Mutational analysis of a nanobody against a viral helix-turn-helix protein

The target was a helix-turn-helix DNA binding domain protein from unclassified Caudoviricetes.

Target sequence: MSTAPELSYDEIAALVGVSADTIRTYQKRAVANRRAGAPRPTDLPEPRRRVGQSPLWDGDEISEWIKARENRALAAREASA

Starting nanobody, numbered sequentially along the chain: QVQLVESGGGLVQAGGSLRLSCAASGFTGGFSWTHWYRQAPGKEREWVAAISGILGRTHYADSVKGRFTISRDNAKNTVYLQMNSLKPEDTAVYYCNVFIYDLDDDYYDYWGQGTQVTVSA

The predicted pose of the binder on its target:
């Protein structure tokens, strides 16, 4: 069984279909929420490591993050219907 | 500006098939679900099927399970509803809906104009 790939900002952005700046905004918010002691299940997970100033994420954690965000969108639709 | 255009409706005999299309423009991605709803005259609008925008996960109402298939073509930014084994009770205006939930817990709810499906006995 191979280790899941590590993903950069640009690779996450491509998966989600948004700009890398949008992913940076997700990261900024996730960091702020963790610092405030109020992390959300839909926040971008912590990076696995950094290469210089460039964060890298675990690919499996990013997949679970995408699923959590999709689940939130589905639940919000059901509540607003 | 997001726009949704449904197409593919029409008149078909019971047992027949139709494929509906929901083409989106102005949509740039994100965490979304595309839904099909239908509304027959004098009835409440009912949910039919859904597909998620990134992972492609699908859900169906019991009344259409096994007969309808929802799918997505990301290159064309289009969602399809393949409707097989159609019954007169499937007669309705079918609406495409895209629901997006963003990082700030804001949501955006977009609807198409609807396309008429009529299934004759």

Every structure and binding effect described here was predicted by computation, and none was measured.

The interface after I54->E, in CDR2 of the nanobody, was predicted to be far less stable. Isoleucine had rested against target V16 and I66. Glutamate kept the I66 contact and a backbone hydrogen bond to target E70 but lost V16, while binder D105 lost its salt bridge to target R40. A charge was probably ill suited to this hydrophobic patch.

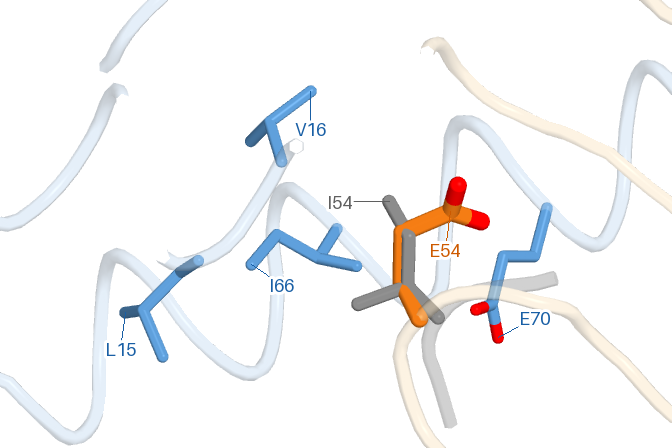
I54->E beside target V16, I66 and E70, with the old side chain in gray, the new one in orange and target residues in blue. Throughout, dashed lines are the polar contacts of just the one model drawn; the description keeps to bonds found in a majority of the models.

The S52->D variant was expected to bind the target far worse. This CDR2 serine had lain against target E70 and hydrogen-bonded to it. The variant could not be placed reliably, but repulsion between neighbouring carboxylates was a likely cause.

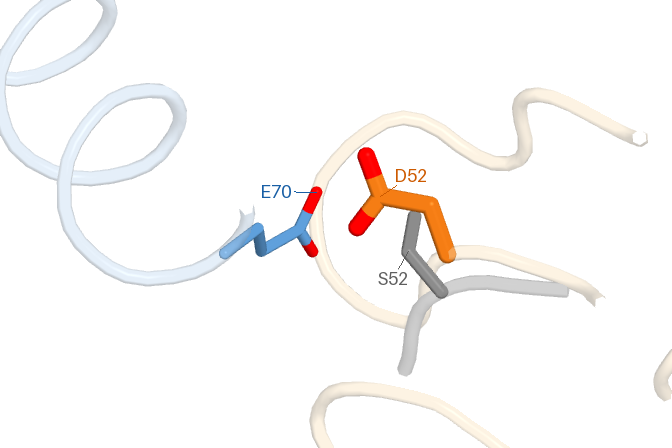
S52->D overlaid on the parent pose, near target E70.

What G30->V + S52->N produced was much weaker predicted binding. G30, in CDR1, had shared a backbone hydrogen bond with target V16, and S52 had bonded to target E70. No dependable pose emerged. Either larger side chain might have crowded a close approach, and their effects could not be separated.

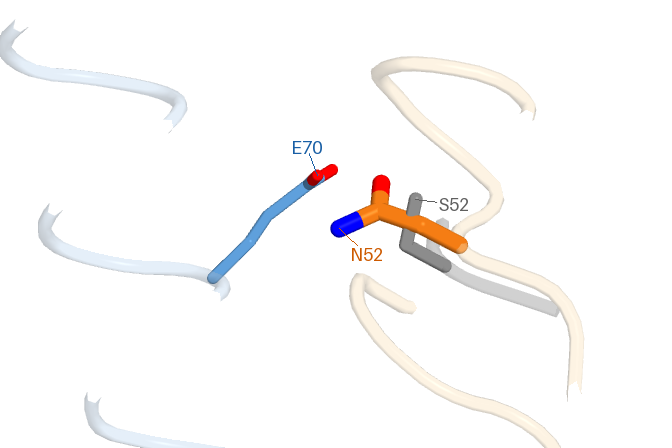
S52->N overlaid on the parent pose, near target E70.

Checked in silico, G29->N + G53->S + Y107->L looked like a downgrade. Positions 29 and 53 only grazed the target before and after, near the G17 and V18 loop and near E70 respectively. In CDR3, L107 gained packing on target A76, while L103 left target R29 and D105 paired with that arginine. These shifts did not clearly explain the decline.

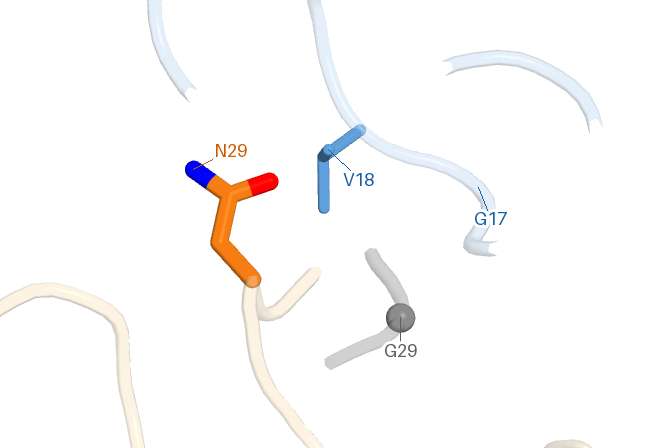
G29->N near target G17 and V18, with the old binder overlaid on the new pose.

The L55->D variant was computed to bind the target far worse. The CDR2 leucine had covered I66, K67 and E70 along a target helix, and no reliable pose was found without it. Aspartate presumably gave up nonpolar packing while bringing a like charge toward E70.

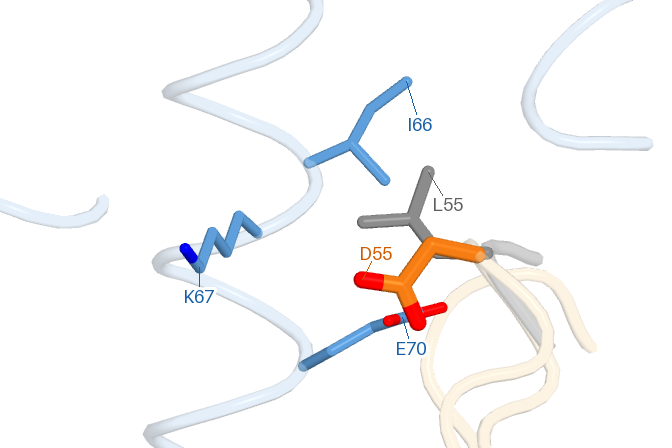
L55->D overlaid on the parent pose, beside target I66, K67 and E70.

Under F31->Y + L103->N, interaction with the target was expected to be disfavoured. F31, in CDR1, had nestled among target V16, Y26, W65, I66 and R69. Tyrosine hydrogen-bonded to R69 but retained packing only there and on V16. Leucine 103 had lain against target T25, Y26 and R29, whereas asparagine found no stable partner, and the salt bridges of binder D104 and D105 disappeared. Both mutations added polarity where packing had seemed useful.

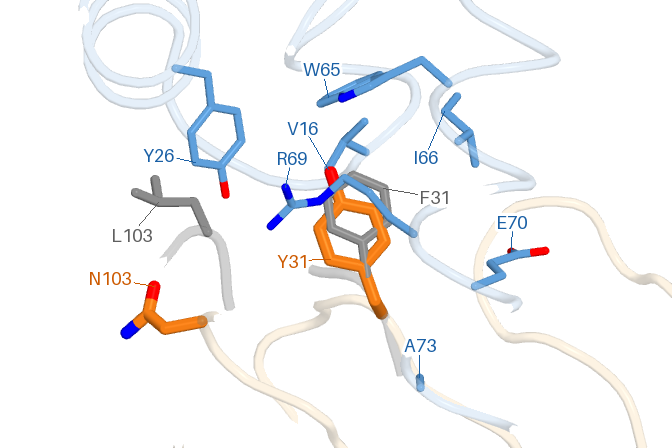
F31->Y + L103->N, with target V16, Y26, W65, I66 and R69.

After L103->R, the modelled interface was far less stable. The nanobody adopted a different pose, in which the arginine lay near target R35 and the packing on target T25, Y26 and R29 was gone. A positive charge was probably unwelcome on a surface already carrying arginines.

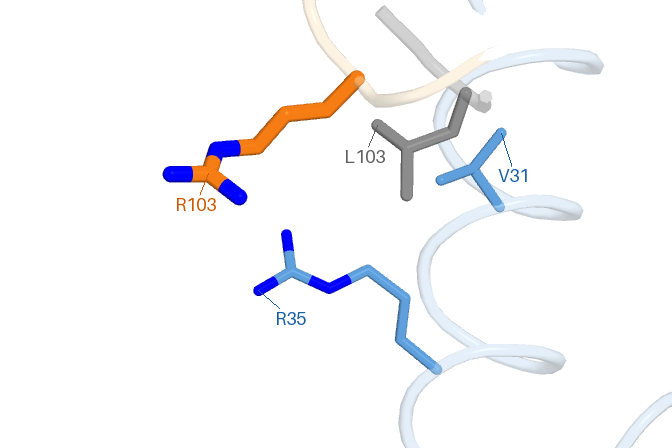
L103->R near target V31 and R35, with the old binder overlaid on the new pose.

The G29->S + F99->L variant was predicted to bind worse. Position 29 remained marginal. In CDR3, F99 had spanned target A73, A76 and R77, but leucine reached only R77, and framework Y37 lost its hold on that same arginine. Binder D105 moved from target R40 to R29. Poorer coverage of the helix was a plausible explanation, although neither mutation was tested alone.

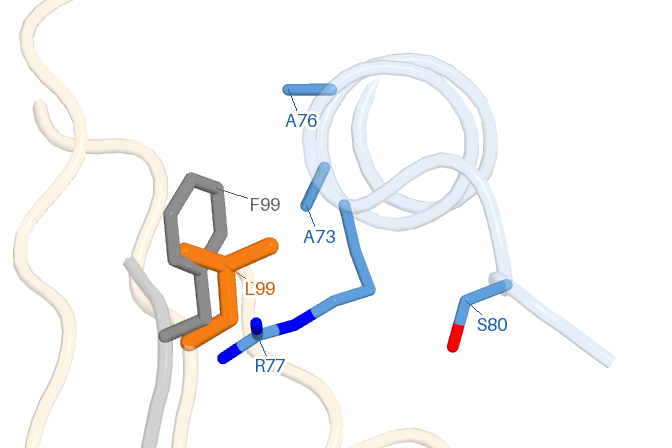
F99->L beside target A73, A76 and R77.

The predicted result of I54->L + R57->D + L103->W was weaker binding. L54 preserved the isoleucine's contacts, and W103 spread across target V16, V18, T22, Y26 and W65, with backbone hydrogen bonds to Y26 and R29. In CDR2, however, R57 had formed a salt bridge with target E70, hydrogen-bonded to N71 and leaned on K67. Aspartate replaced all this with a like charge near E70, which may have outweighed any benefit from tryptophan.

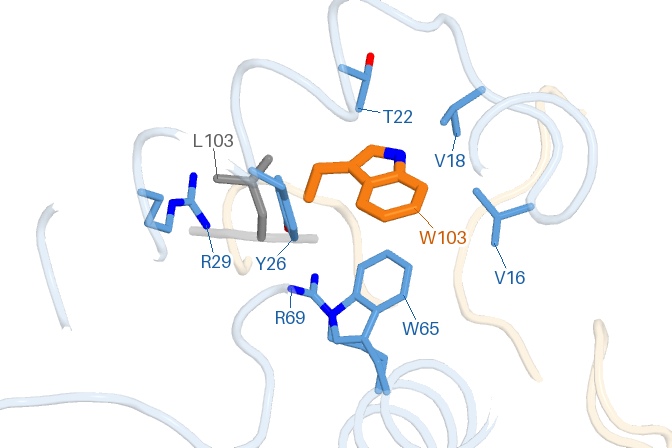
L103->W among target V16, V18, T22, Y26 and W65.

In the calculations, H59->R + N97->L appeared to be a severe downgrade. H59, in CDR2, had only brushed target L74, while N97, in CDR3, had hydrogen-bonded to target R77. The variant had no trustworthy pose. Leucine could not supply that side-chain bond, but the new arginine might also have contributed.

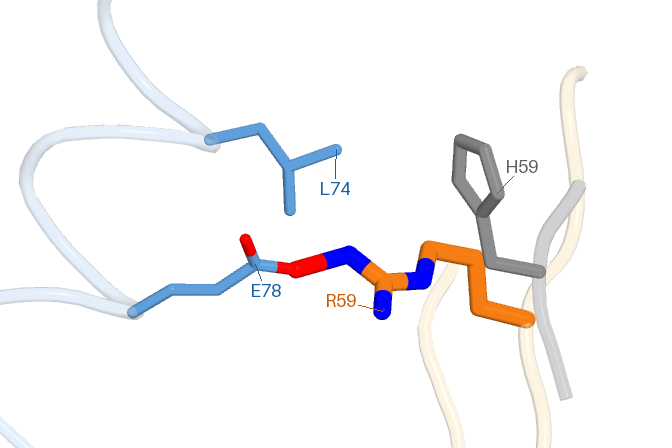
H59->R near target L74 and E78.

The G30->S + F31->L variant bound worse in the predictions. S30 still hydrogen-bonded to the backbone of target V16. L31, however, touched only V16, giving up the phenylalanine's contacts with target Y26, W65, I66 and R69, and binder L103 shifted from target T25 toward R69. The smaller side chain seemed to underfill the pocket, though serine could have shared responsibility.

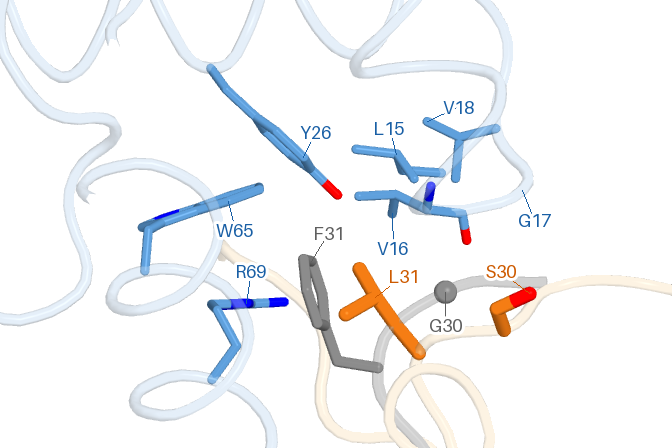
G30->S + F31->L, with target V16, Y26, W65 and R69.

Under Y101->D, interaction with the target was predicted to be favoured. This CDR3 tyrosine had hydrogen-bonded to target R72 and packed against R72, A73 and A76. Aspartate kept the A73 contact and formed salt bridges with R69 and R72. Charge pairing apparently more than repaid the lost ring and some lost packing by binder Y37 and L103. This variant became the parent sequence.

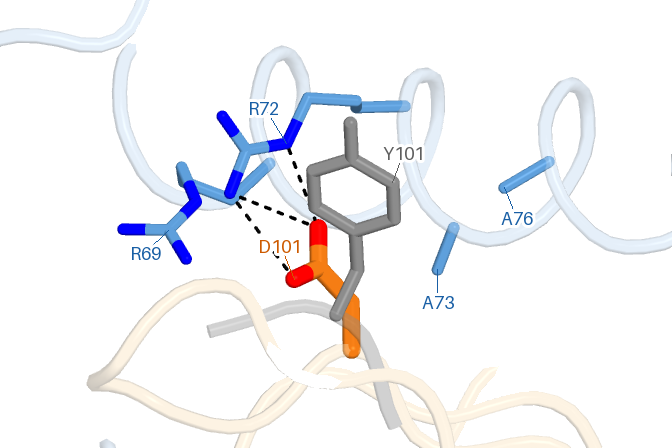
Y101->D beside target R69, R72, A73 and A76.

The interface after G53->R + L103->I was plausibly more stable in the model. Glycine 53 had scarcely reached target E70, whereas arginine hydrogen-bonded to the backbone of target V16. Leucine 103 had by now settled on target T22 and Y26; isoleucine kept both, adding T25 and a backbone hydrogen bond to R29. Either gain could have mattered, and both mutations entered the parent sequence.

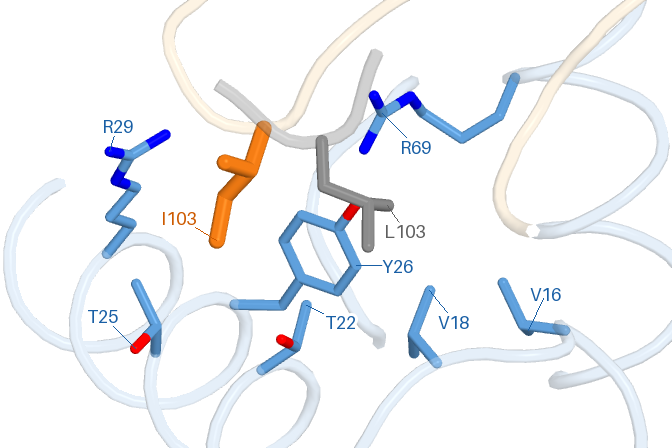
L103->I beside target T22, T25, Y26 and R29.

The W33->M variant was computed to bind far worse. The CDR1 tryptophan had hydrogen-bonded to the backbone of target E70 and packed on E70, A73 and L74. Methionine, lacking the ring and its NH, lost the bond and A73. Binder N97 and D109 also let go of target R77, and new contacts from W47, D102 and D105 did not compensate. The indole seemed to steady the surrounding interface.

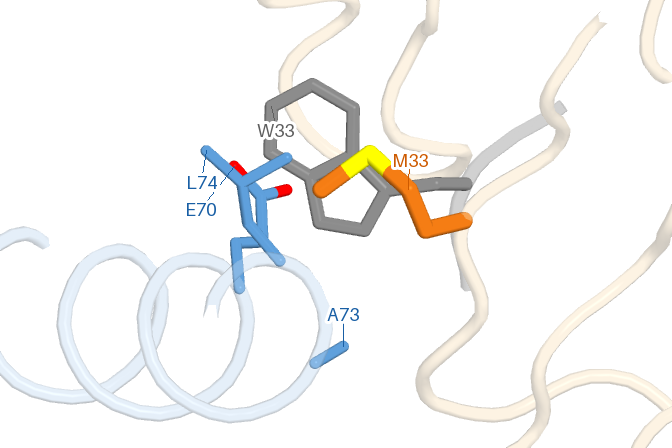
W33->M beside target E70, A73 and L74.

What F31->Y + Y107->K + D109->Q produced in the calculations was much weaker binding. In the parent sequence, F31 had filled its hydrophobic pocket, Y107 had rested on target A76, and D109, in CDR3, had formed a salt bridge with target R77. None of the replacements held a lasting contact, and the backbone bonds of binder G30 and I54 also vanished. The damage could not be assigned to one mutation.

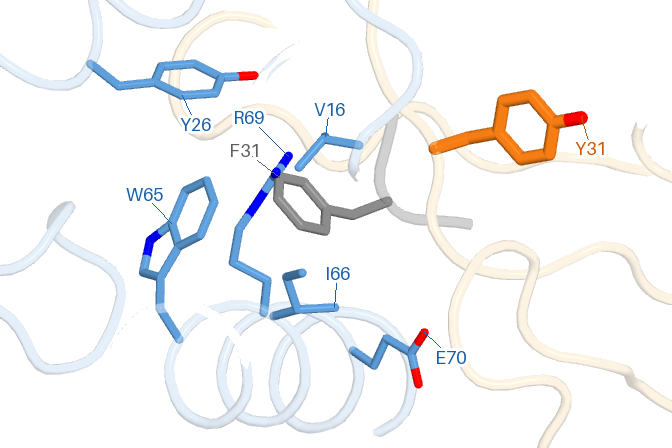
F31->Y near target V16, Y26, W65, I66 and R69.

Evaluated computationally, F99->Y + D102->T + I103->L looked like an upgrade. Y99 kept target A76 and R77 but lost A73, as did binder D101. The restored leucine packed on target T25 and Y26, without isoleucine's T22 contact or bond to R29. Position 102, previously only skimming target R69 and R72, now made backbone hydrogen bonds to Y26 and R69. A better seated CDR3 may have been responsible, though threonine was not tested alone. All three mutations passed into the parent sequence.

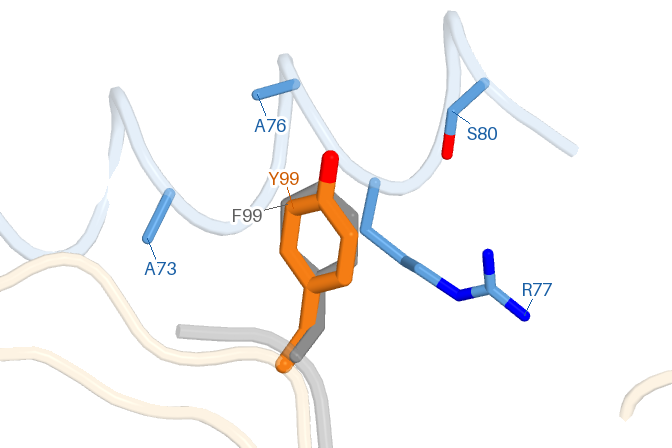
F99->Y beside target A73, A76, R77 and S80.

The S52->T + R57->L variant was predicted to bind far worse. Threonine preserved the hydrogen bond to target E70 and added packing on L74. Leucine, however, hardly reached E70 or N71, forfeiting the arginine's salt bridge, hydrogen bond and K67 contact. Binder F31 and W33 also lost some packing. Removal of the positive charge was the more evident liability, although extra bulk at 52 could not be excluded.

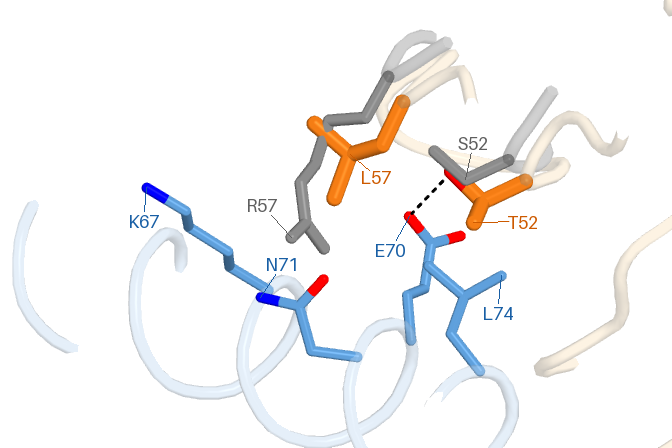
S52->T + R57->L, with target K67, E70, N71 and L74.

With L55->F + D109->E, the computed interaction was disfavoured. Phenylalanine retained the leucine's contacts and extended to target S63, but glutamate, despite its unchanged charge, did not maintain the salt bridge to target R77. Binder R57 also left target K67, and T102 lost its bond to target Y26. Side-chain length at 109, bulk at 55, or both may have disturbed the fit.

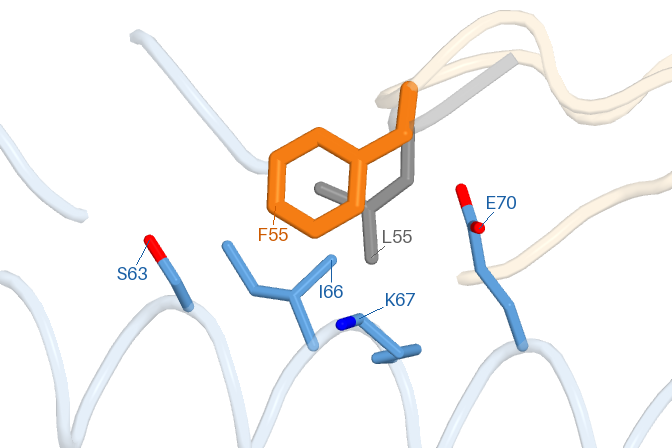
L55->F beside target S63, I66, K67 and E70.

The interface after I54->L was modelled as less stable. Leucine packed on target V16 and I66 and kept the backbone bond to E70, just as isoleucine had, but neighbouring binder R53 lost its hydrogen bond to V16. This suggested that the shape of residue 54 mattered as well as its hydrophobicity, perhaps by positioning the loop.

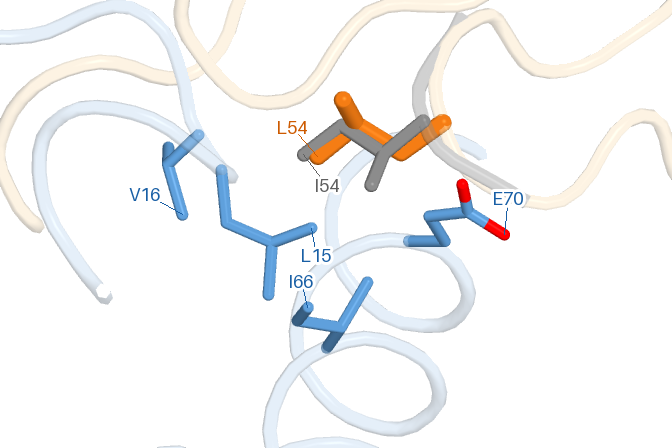
I54->L beside target L15, V16, I66 and E70.

The best design overall carried G53->R + F99->Y + Y101->D + D102->T. It was predicted to bind far better than the starting nanobody, and its interface was modelled with confidence.

Final sequence: QVQLVESGGGLVQAGGSLRLSCAASGFTGGFSWTHWYRQAPGKEREWVAAISRILGRTHYADSVKGRFTISRDNAKNTVYLQMNSLKPEDTAVYYCNVYIDTLDDDYYDYWGQGTQVTVSA

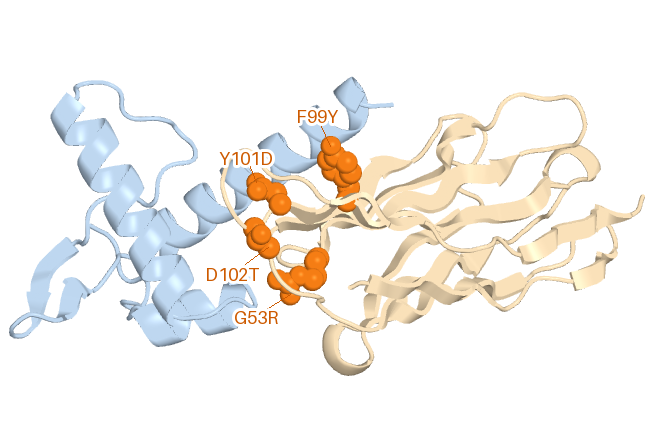
The final complex, with the target in pale blue, the binder in pale orange and side chains differing from the start as orange spheres.

Taken together, the predictions favoured nonpolar side chains of the right shape on the target surface formed by V16, Y26, W65 and I66. These were phenylalanine at binder position 31, isoleucine at 54, leucine at 55, and leucine or isoleucine at 103. Along the helix bearing target A73, L74, A76 and R77, they favoured tryptophan at 33 and an aromatic ring at 99. Around target E70, the preferred arrangement was a small serine at 52 and a positive arginine at 57.

The target's arginines were best met by acidic or polar groups. Aspartate at binder position 101, paired with target R69 and R72, was the only gain isolated to one mutation. Binder D104 paired with target R29, and N97 and D109 held target R77. R53 and T102 added hydrogen bonds to or through backbone atoms, although each arrived alongside other mutations. The predictions argued against acidic residues at 52, 54 or 55, arginine at 103, and methionine at 33. Less directly, they also discouraged altering F31 or giving up the salt bridges of R57 and D109.